# Mutating a helical minibinder against ClpS

The surface of ClpS covered by this binder spans two helices and the loops beside them, with a nonpolar patch of methionine, valine and isoleucine bordered by acidic side chains. The target is the ATP-dependent Clp protease adapter protein ClpS from the PVC group of bacteria, and the binder, an 85-residue helical protein, met it with its second and third helices.

Target sequence: MSATDLDTATKPKVKTPSMWKVVLHNDDYTPMDFVIEMLSRVFHKAGEEAVNITMTVHVKGKAPVGTYTKDVAETKVDQAMSMAVSQGHPLLATIEEA

Starting binder: DEEKKEIRKEIFEEVKEELKKDLQKVKKGEGLSADEVLLNAAKNFNKKMEEEAKNASREEKKELHHETFKAFAEIVKEFQEIMKQ

Here is the predicted structure of the unmutated complex.
């Protein structure tokens, strides 16, 4: 074993990676059906869950969507905002440490 | 204005009645799932509201956006009531 190929076995005390929360923010223009569809495609939130998140964003100004490792959270934000840009929507998604 | 408000009320009631009809089928185990019915209602409502207001100014569309969410929140309440039974 020229490298530490069994890192899983040597990491019982390794600190949990920092987890990051993806947050969607309200705006006055992004249509509700786009948000619902994006939640399904990017975040795998479907049905009533996706609708409830969408309504919470509108009512509360923002809502958490999910918690991920930093790299995954950044990727999902990029995917969500790229999808929004492609349809001309000003949707904002951010990450914050959980 | 008053005519537009009446048309929007008609859209709201149409979508609500379609939702009720579709949920009856869900309860019988027919057709789409409850989640799919709710998603389709959101899509249908938004599409109809956008079509009705396609010539609206930017400021009118902003107001319509808020109105659409507020109205659809009532449809979600109806969904929840029906699914409880």

Every structure and outcome here was computed, and none was measured. Each mutant was made from, and compared with, the best design so far, called the template.

## Along binder helices 2 and 3

The first mutant combined Leu38Phe and Arg58Lys. Leu38 lay against the target's Glu48 and Val51, while Arg58 only grazed its Tyr29. The pair was computed to be unfavorable, so the starting design remained the template. Phe38 kept Val51 but lost Glu48, and Lys58 had no lasting contact. Binder Asp35 and Leu39 gained some packing, but Asn46 lost its hydrogen bond to target Asp33, suggesting that the larger ring shifted helix 2.

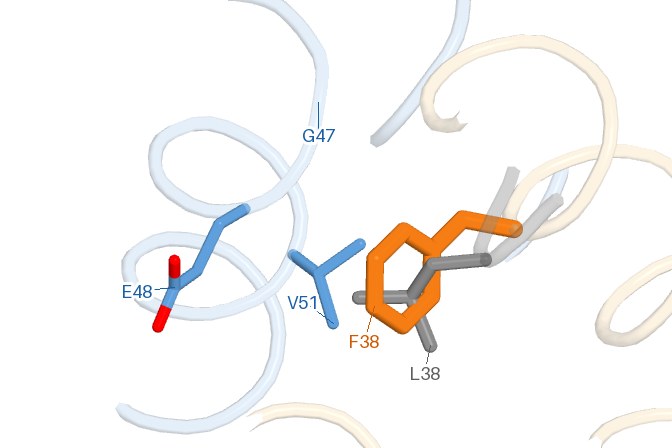
Leu38Phe, with the old side chain in gray, the new one in orange, and target Gly47, Glu48 and Val51 in blue. In every panel, a dashed line is a polar contact in that particular model; the discussion ignores those that don't recur across predictions.

His65Tyr came with Phe69Tyr. His65 hydrogen-bonded to the backbone of target Asp27 and touched Asp28 and Tyr29; Phe69 sat among target Met32, Thr54, Met55 and His58. This mutant was computed to be strongly unfavorable, and it could not be placed reliably on ClpS. Tyrosine may have been too long for the histidine's bond, or may have buried a hydroxyl without a partner at position 69.

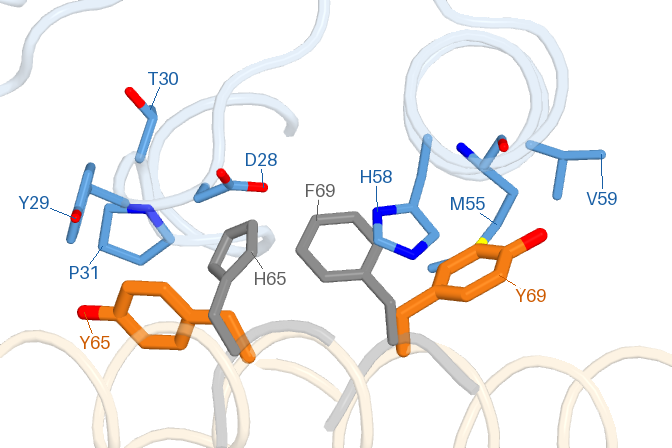
His65Tyr and Phe69Tyr laid onto the template's pose, near target Asp28, Tyr29, Met55 and His58.

Ala42Met and His65Val changed an alanine that brushed target Met32, Asp33 and Ile36, along with the same loop-binding histidine. The computed effect was again very unfavorable, leaving the binding mode uncertain. A valine side chain cannot hydrogen-bond to Asp27, and methionine may have lacked room; either could account for the result.

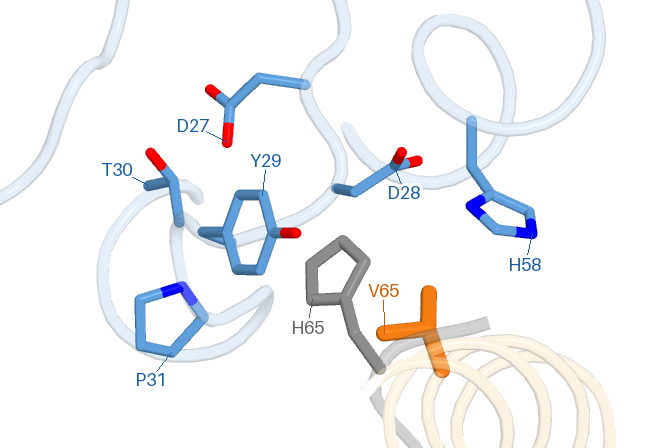
His65Val beside target Asp27, Asp28 and Tyr29.

Next came Leu39Phe and Gln80Leu. Leu39 rested on target Ile36, and Gln80 just reached target Glu48 and Asn52. Together they were computed to be highly unfavorable, with no dependable model of the complex. Possibly the rigid ring crowded Ile36, or the new leucine suited its polar neighbors poorly.

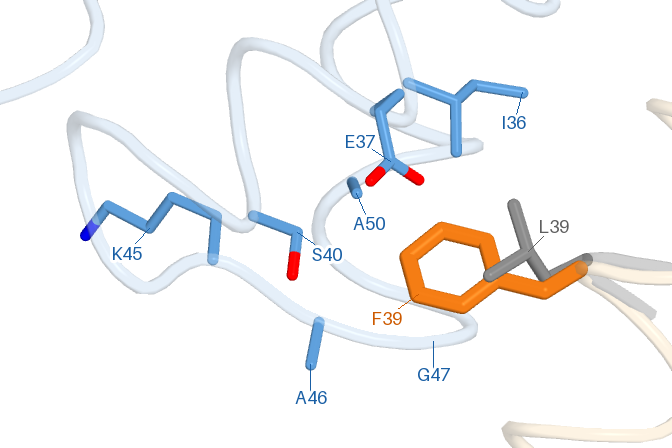
Leu39Phe near target Ile36, Glu37 and Ser40.

Ala42Tyr was paired with Phe79Arg, replacing the alanine near target Met32, Asp33 and Ile36 and a ring that lay on target Glu48. The combination was computed to be strongly unfavorable, and no convincing arrangement emerged. Arginine could in principle pair with Glu48, but a tyrosine in the space of a methyl group may have held the helices apart.

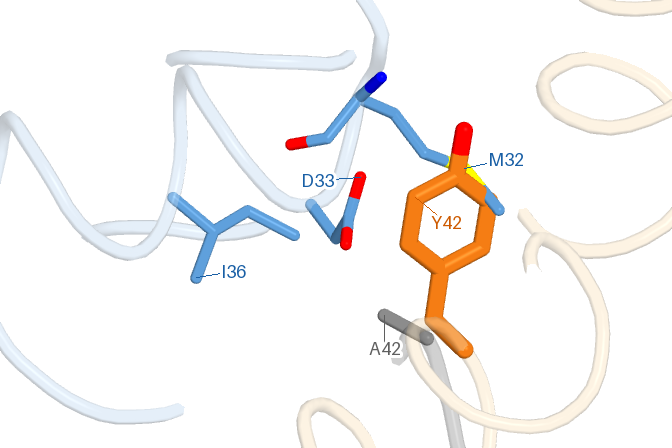
Ala42Tyr overlaid on the template's pose, with target Met32, Asp33 and Ile36.

## The methionine patch and its borders

Phe72Leu and Phe79Trp altered two rings of helix 3, the first touching target Met32 and Met55, the second Glu48. They were computed to be unfavorable by a wide margin, and the binder's position became uncertain. Leucine may have been too short to span both methionines, although the bulkier tryptophan could also have contributed.

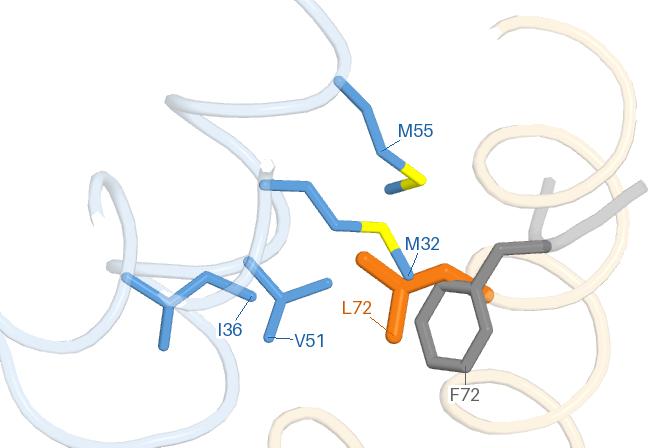
Phe72Leu among target Met32, Ile36, Val51 and Met55.

Asn46Leu replaced the hydrogen-bond partner of target Asp33, while Phe69Ile replaced the ring between target Met32, Thr54, Met55 and His58. The outcome was computed to be very unfavorable, without a trustworthy bound structure. Leucine offers no polar group, and branched isoleucine probably filled a flat ring's space badly.

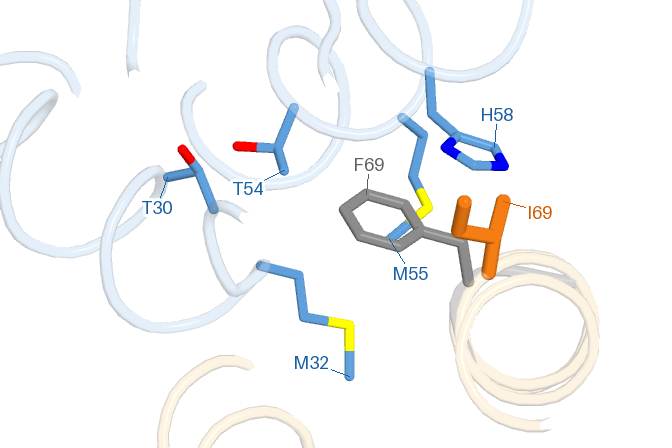
Phe69Ile placed on the template's pose, with target Met32, Thr54, Met55 and His58.

Glu50Ala and Phe79Met lay at opposite edges, where Glu50 skimmed target Pro31 and Phe79 covered target Glu48. This pair was computed to be unfavorable. Ala50 made no persistent contact and Met79 scarcely reached Glu48, so thinner packing at the edges was a plausible cause.

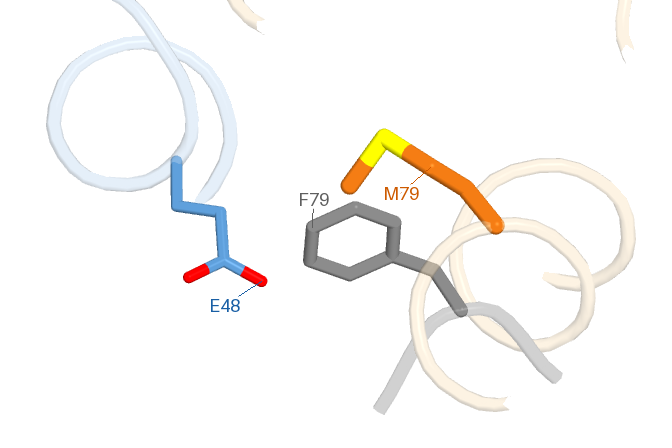
Phe79Met next to target Glu48.

Another mutant carried Lys62His and Phe72Tyr. Lys62 formed a salt bridge with target Asp28 and leaned on Tyr29, while Phe72 bridged the target's two methionines. It was computed to be strongly unfavorable and had no well-defined placement. Histidine, shorter and mostly neutral, would probably give up the salt bridge, and tyrosine would bring a hydroxyl into nonpolar surroundings.

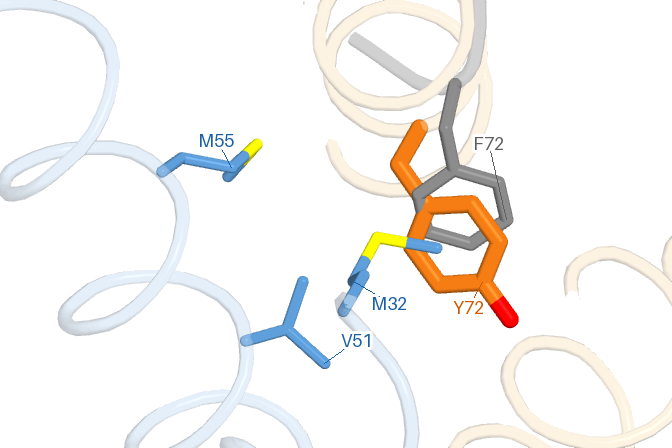
Phe72Tyr with target Met32, Val51 and Met55.

Lys43Phe and Phe69Asp exchanged a charge for a ring and a ring for a charge. Lys43 touched target Asp33 and paired with Glu37; Phe69 occupied the site between target Met32 and His58. The exchange was computed to be highly unfavorable, yielding no reliable complex. Burying a carboxylate among methionines is generally costly, and removing the salt bridge may have added to that cost.

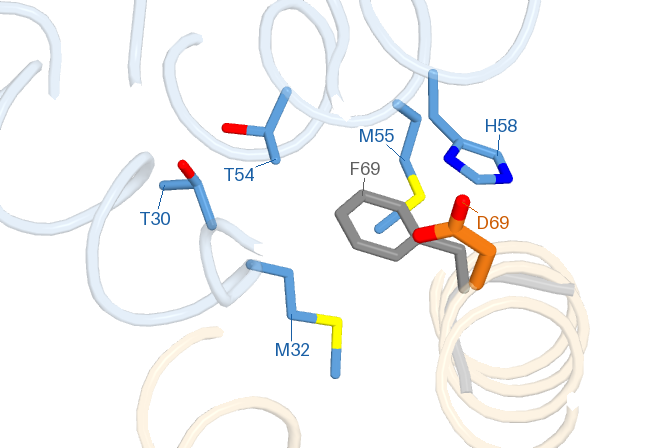
Phe69Asp superimposed on the template's pose, near target Met32, Thr54, Met55 and His58.

Phe69Ile then appeared with Phe72Ala, changing both rings that contacted target Met32 and Met55. This too was computed to be very unfavorable, and the binder found no settled position. The smaller side chains presumably left much of the nonpolar patch uncovered. The template was still the starting design.

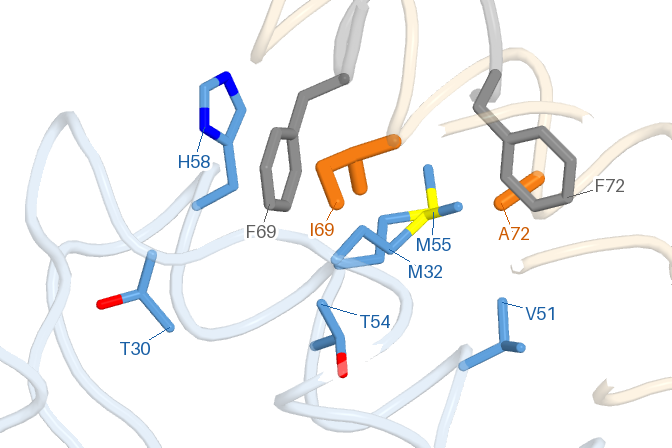
Phe69Ile and Phe72Ala facing target Met32, Val51, Met55 and His58.

## Around the first turns of the target helices

Leu38Val and Gln80His both lay near target Glu48. Leu38 packed against it and Val51, whereas Gln80 lightly touched it and Asn52. The mutant was computed to be unfavorable. His80 packed against Glu48 and hydrogen-bonded to it, and binder Asp35 gained target Ala46. However, Val38 only grazed Val51, and binder Phe72 lost target Met55. The added contacts apparently did not repay the lost nonpolar packing.

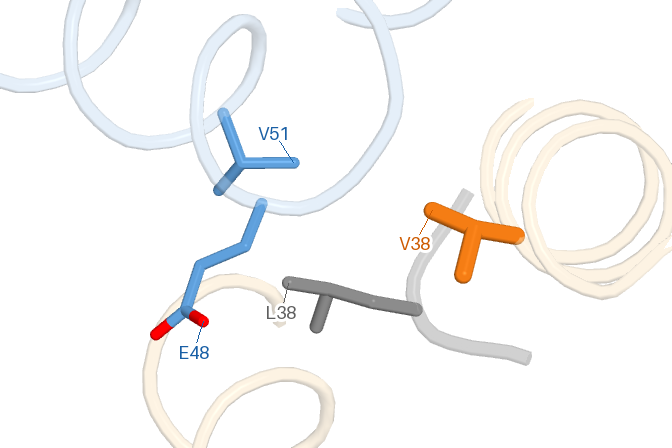
Leu38Val beside target Glu48 and Val51.

Asn46Glu was combined with Val76Phe. Asn46 hydrogen-bonded to target Asp33, and Val76 touched target Val51. This pair was computed to be strongly favorable and became the template.

Glu46 packed against target Pro31 and Asp33 and hydrogen-bonded to the backbone of Met32 and Asp33. Backbone NH groups in a helix's first turn lack partners within the helix, making them a good match for a carboxylate; this may have outweighed repulsion from the nearby Asp33 side chain. Phe76 reached across target Glu48, Val51 and Asn52, apparently filling space that valine had left open. Binder Phe72 also gained Val51, while Lys43 lost its packing with target Asp33 and Phe45 with target Met32. Neither mutation was tested alone, so their shares of the gain are unknown.

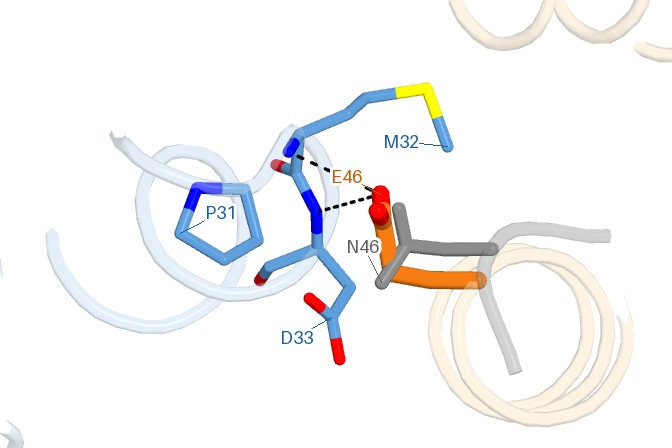
Asn46Glu with target Pro31, Met32 and Asp33.

On this template, Phe12Tyr changed a helix 1 residue with no regular target contact, and Glu50Lys reversed a charge at the fringe of target Pro31. The effect was computed to be roughly neutral, and neither was kept. Tyr12 stayed out of the interface, while Lys50 settled against Pro31. That extra contact may have been too exposed to matter.

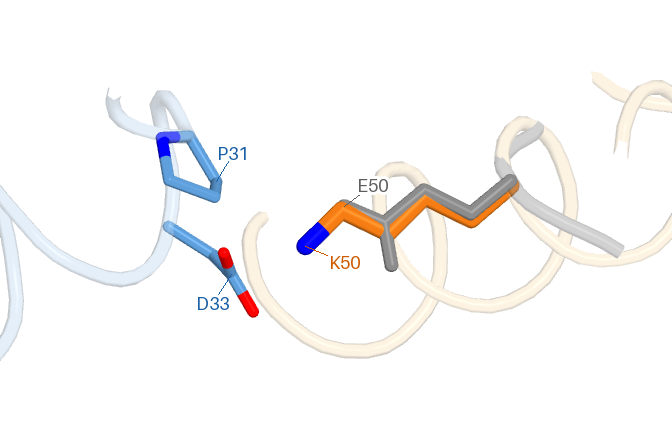
Glu50Lys near target Pro31 and Asp33.

Leu23Val and Phe79Tyr involved another helix 1 residue outside the interface and the ring on target Glu48. They were computed to be favorable, and both entered the template. Val23 made no stable target contact and Tyr79 still lay on Glu48, so their own contacts did not explain the gain. Elsewhere, binder Leu39, Lys43 and Glu46 gained packing with target Glu37, Asp33 and Met32, respectively. Binder Leu38 left target Val51, and hydrogen bonds from binder Asp35 to the target's Gly47 backbone and from Gln80 to its Glu48 disappeared. The binder may have reseated itself slightly.

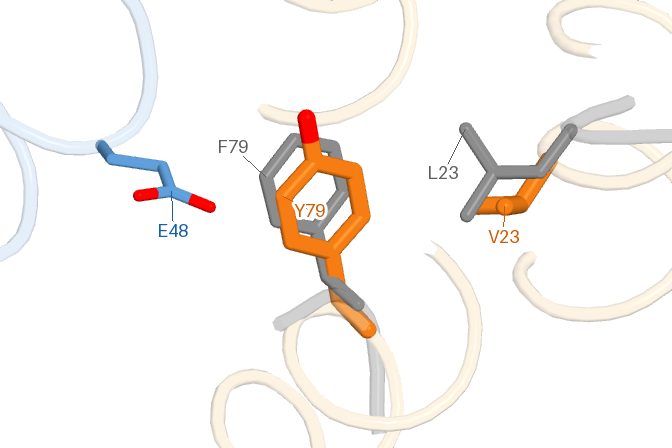
Phe79Tyr and Leu23Val, with target Glu48.

Ala42Pro and Ala73Pro replaced alanines resting on target Asp33 and Met55, respectively. The mutant was computed to be strongly unfavorable and was not carried forward. It gave no credible bound arrangement. Proline lacks the backbone NH that a helix needs, so it probably distorted one or both contact helices.

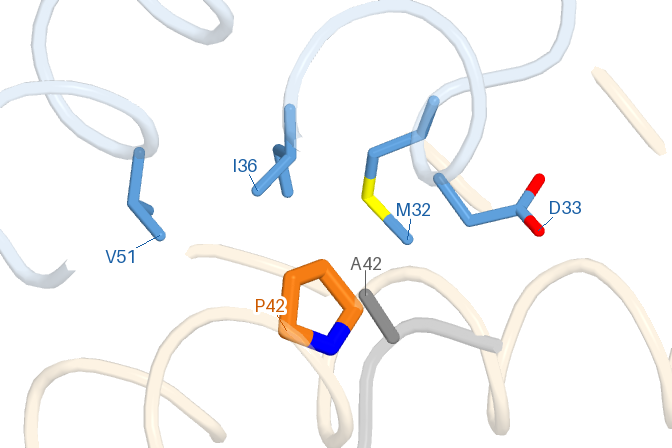
Ala42Pro laid onto the template's pose, with target Met32, Asp33, Ile36 and Val51.

## The whole interface

The best design carried Leu23Val, Asn46Glu, Val76Phe and Phe79Tyr. Together these were computed to be strongly favorable relative to the start, and the interface was modelled with confidence.

Final binder: DEEKKEIRKEIFEEVKEELKKDVQKVKKGEGLSADEVLLNAAKNFEKKMEEEAKNASREEKKELHHETFKAFAEIFKEYQEIMKQ

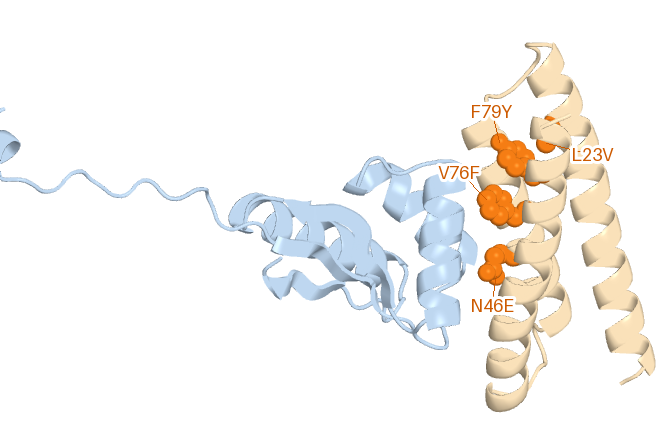
The final complex, with ClpS in pale blue, the binder in pale orange, and side chains that differ from the start as orange spheres.

The predictions favor a row of aromatic side chains on helix 3: Phe69 against target Met32, Thr54 and His58, Phe72 over Met32, Val51 and Met55, Phe76 across Glu48, Val51 and Asn52, and Tyr79 on Glu48. Beside this row, they favor leucines at binder positions 38 and 39 and small, helix-compatible alanines at 42 and 73.

At the polar border, they favor Glu46 capping the target helix at Met32, Lys43 and Lys62 pairing with target Glu37 and Asp28, and His65 and His66 hydrogen-bonding to the target's Asp27 backbone and His58.

Because every mutant carried two mutations, advice on any single position is an inference. With that limit, the predictions argue against shrinking the rings at 69 and 72 or making them polar, removing the border's salt bridges and hydrogen bonds at 43, 46, 62 and 65, resizing Leu38, adding bulk at 39 or 42, and putting proline in the contact helices.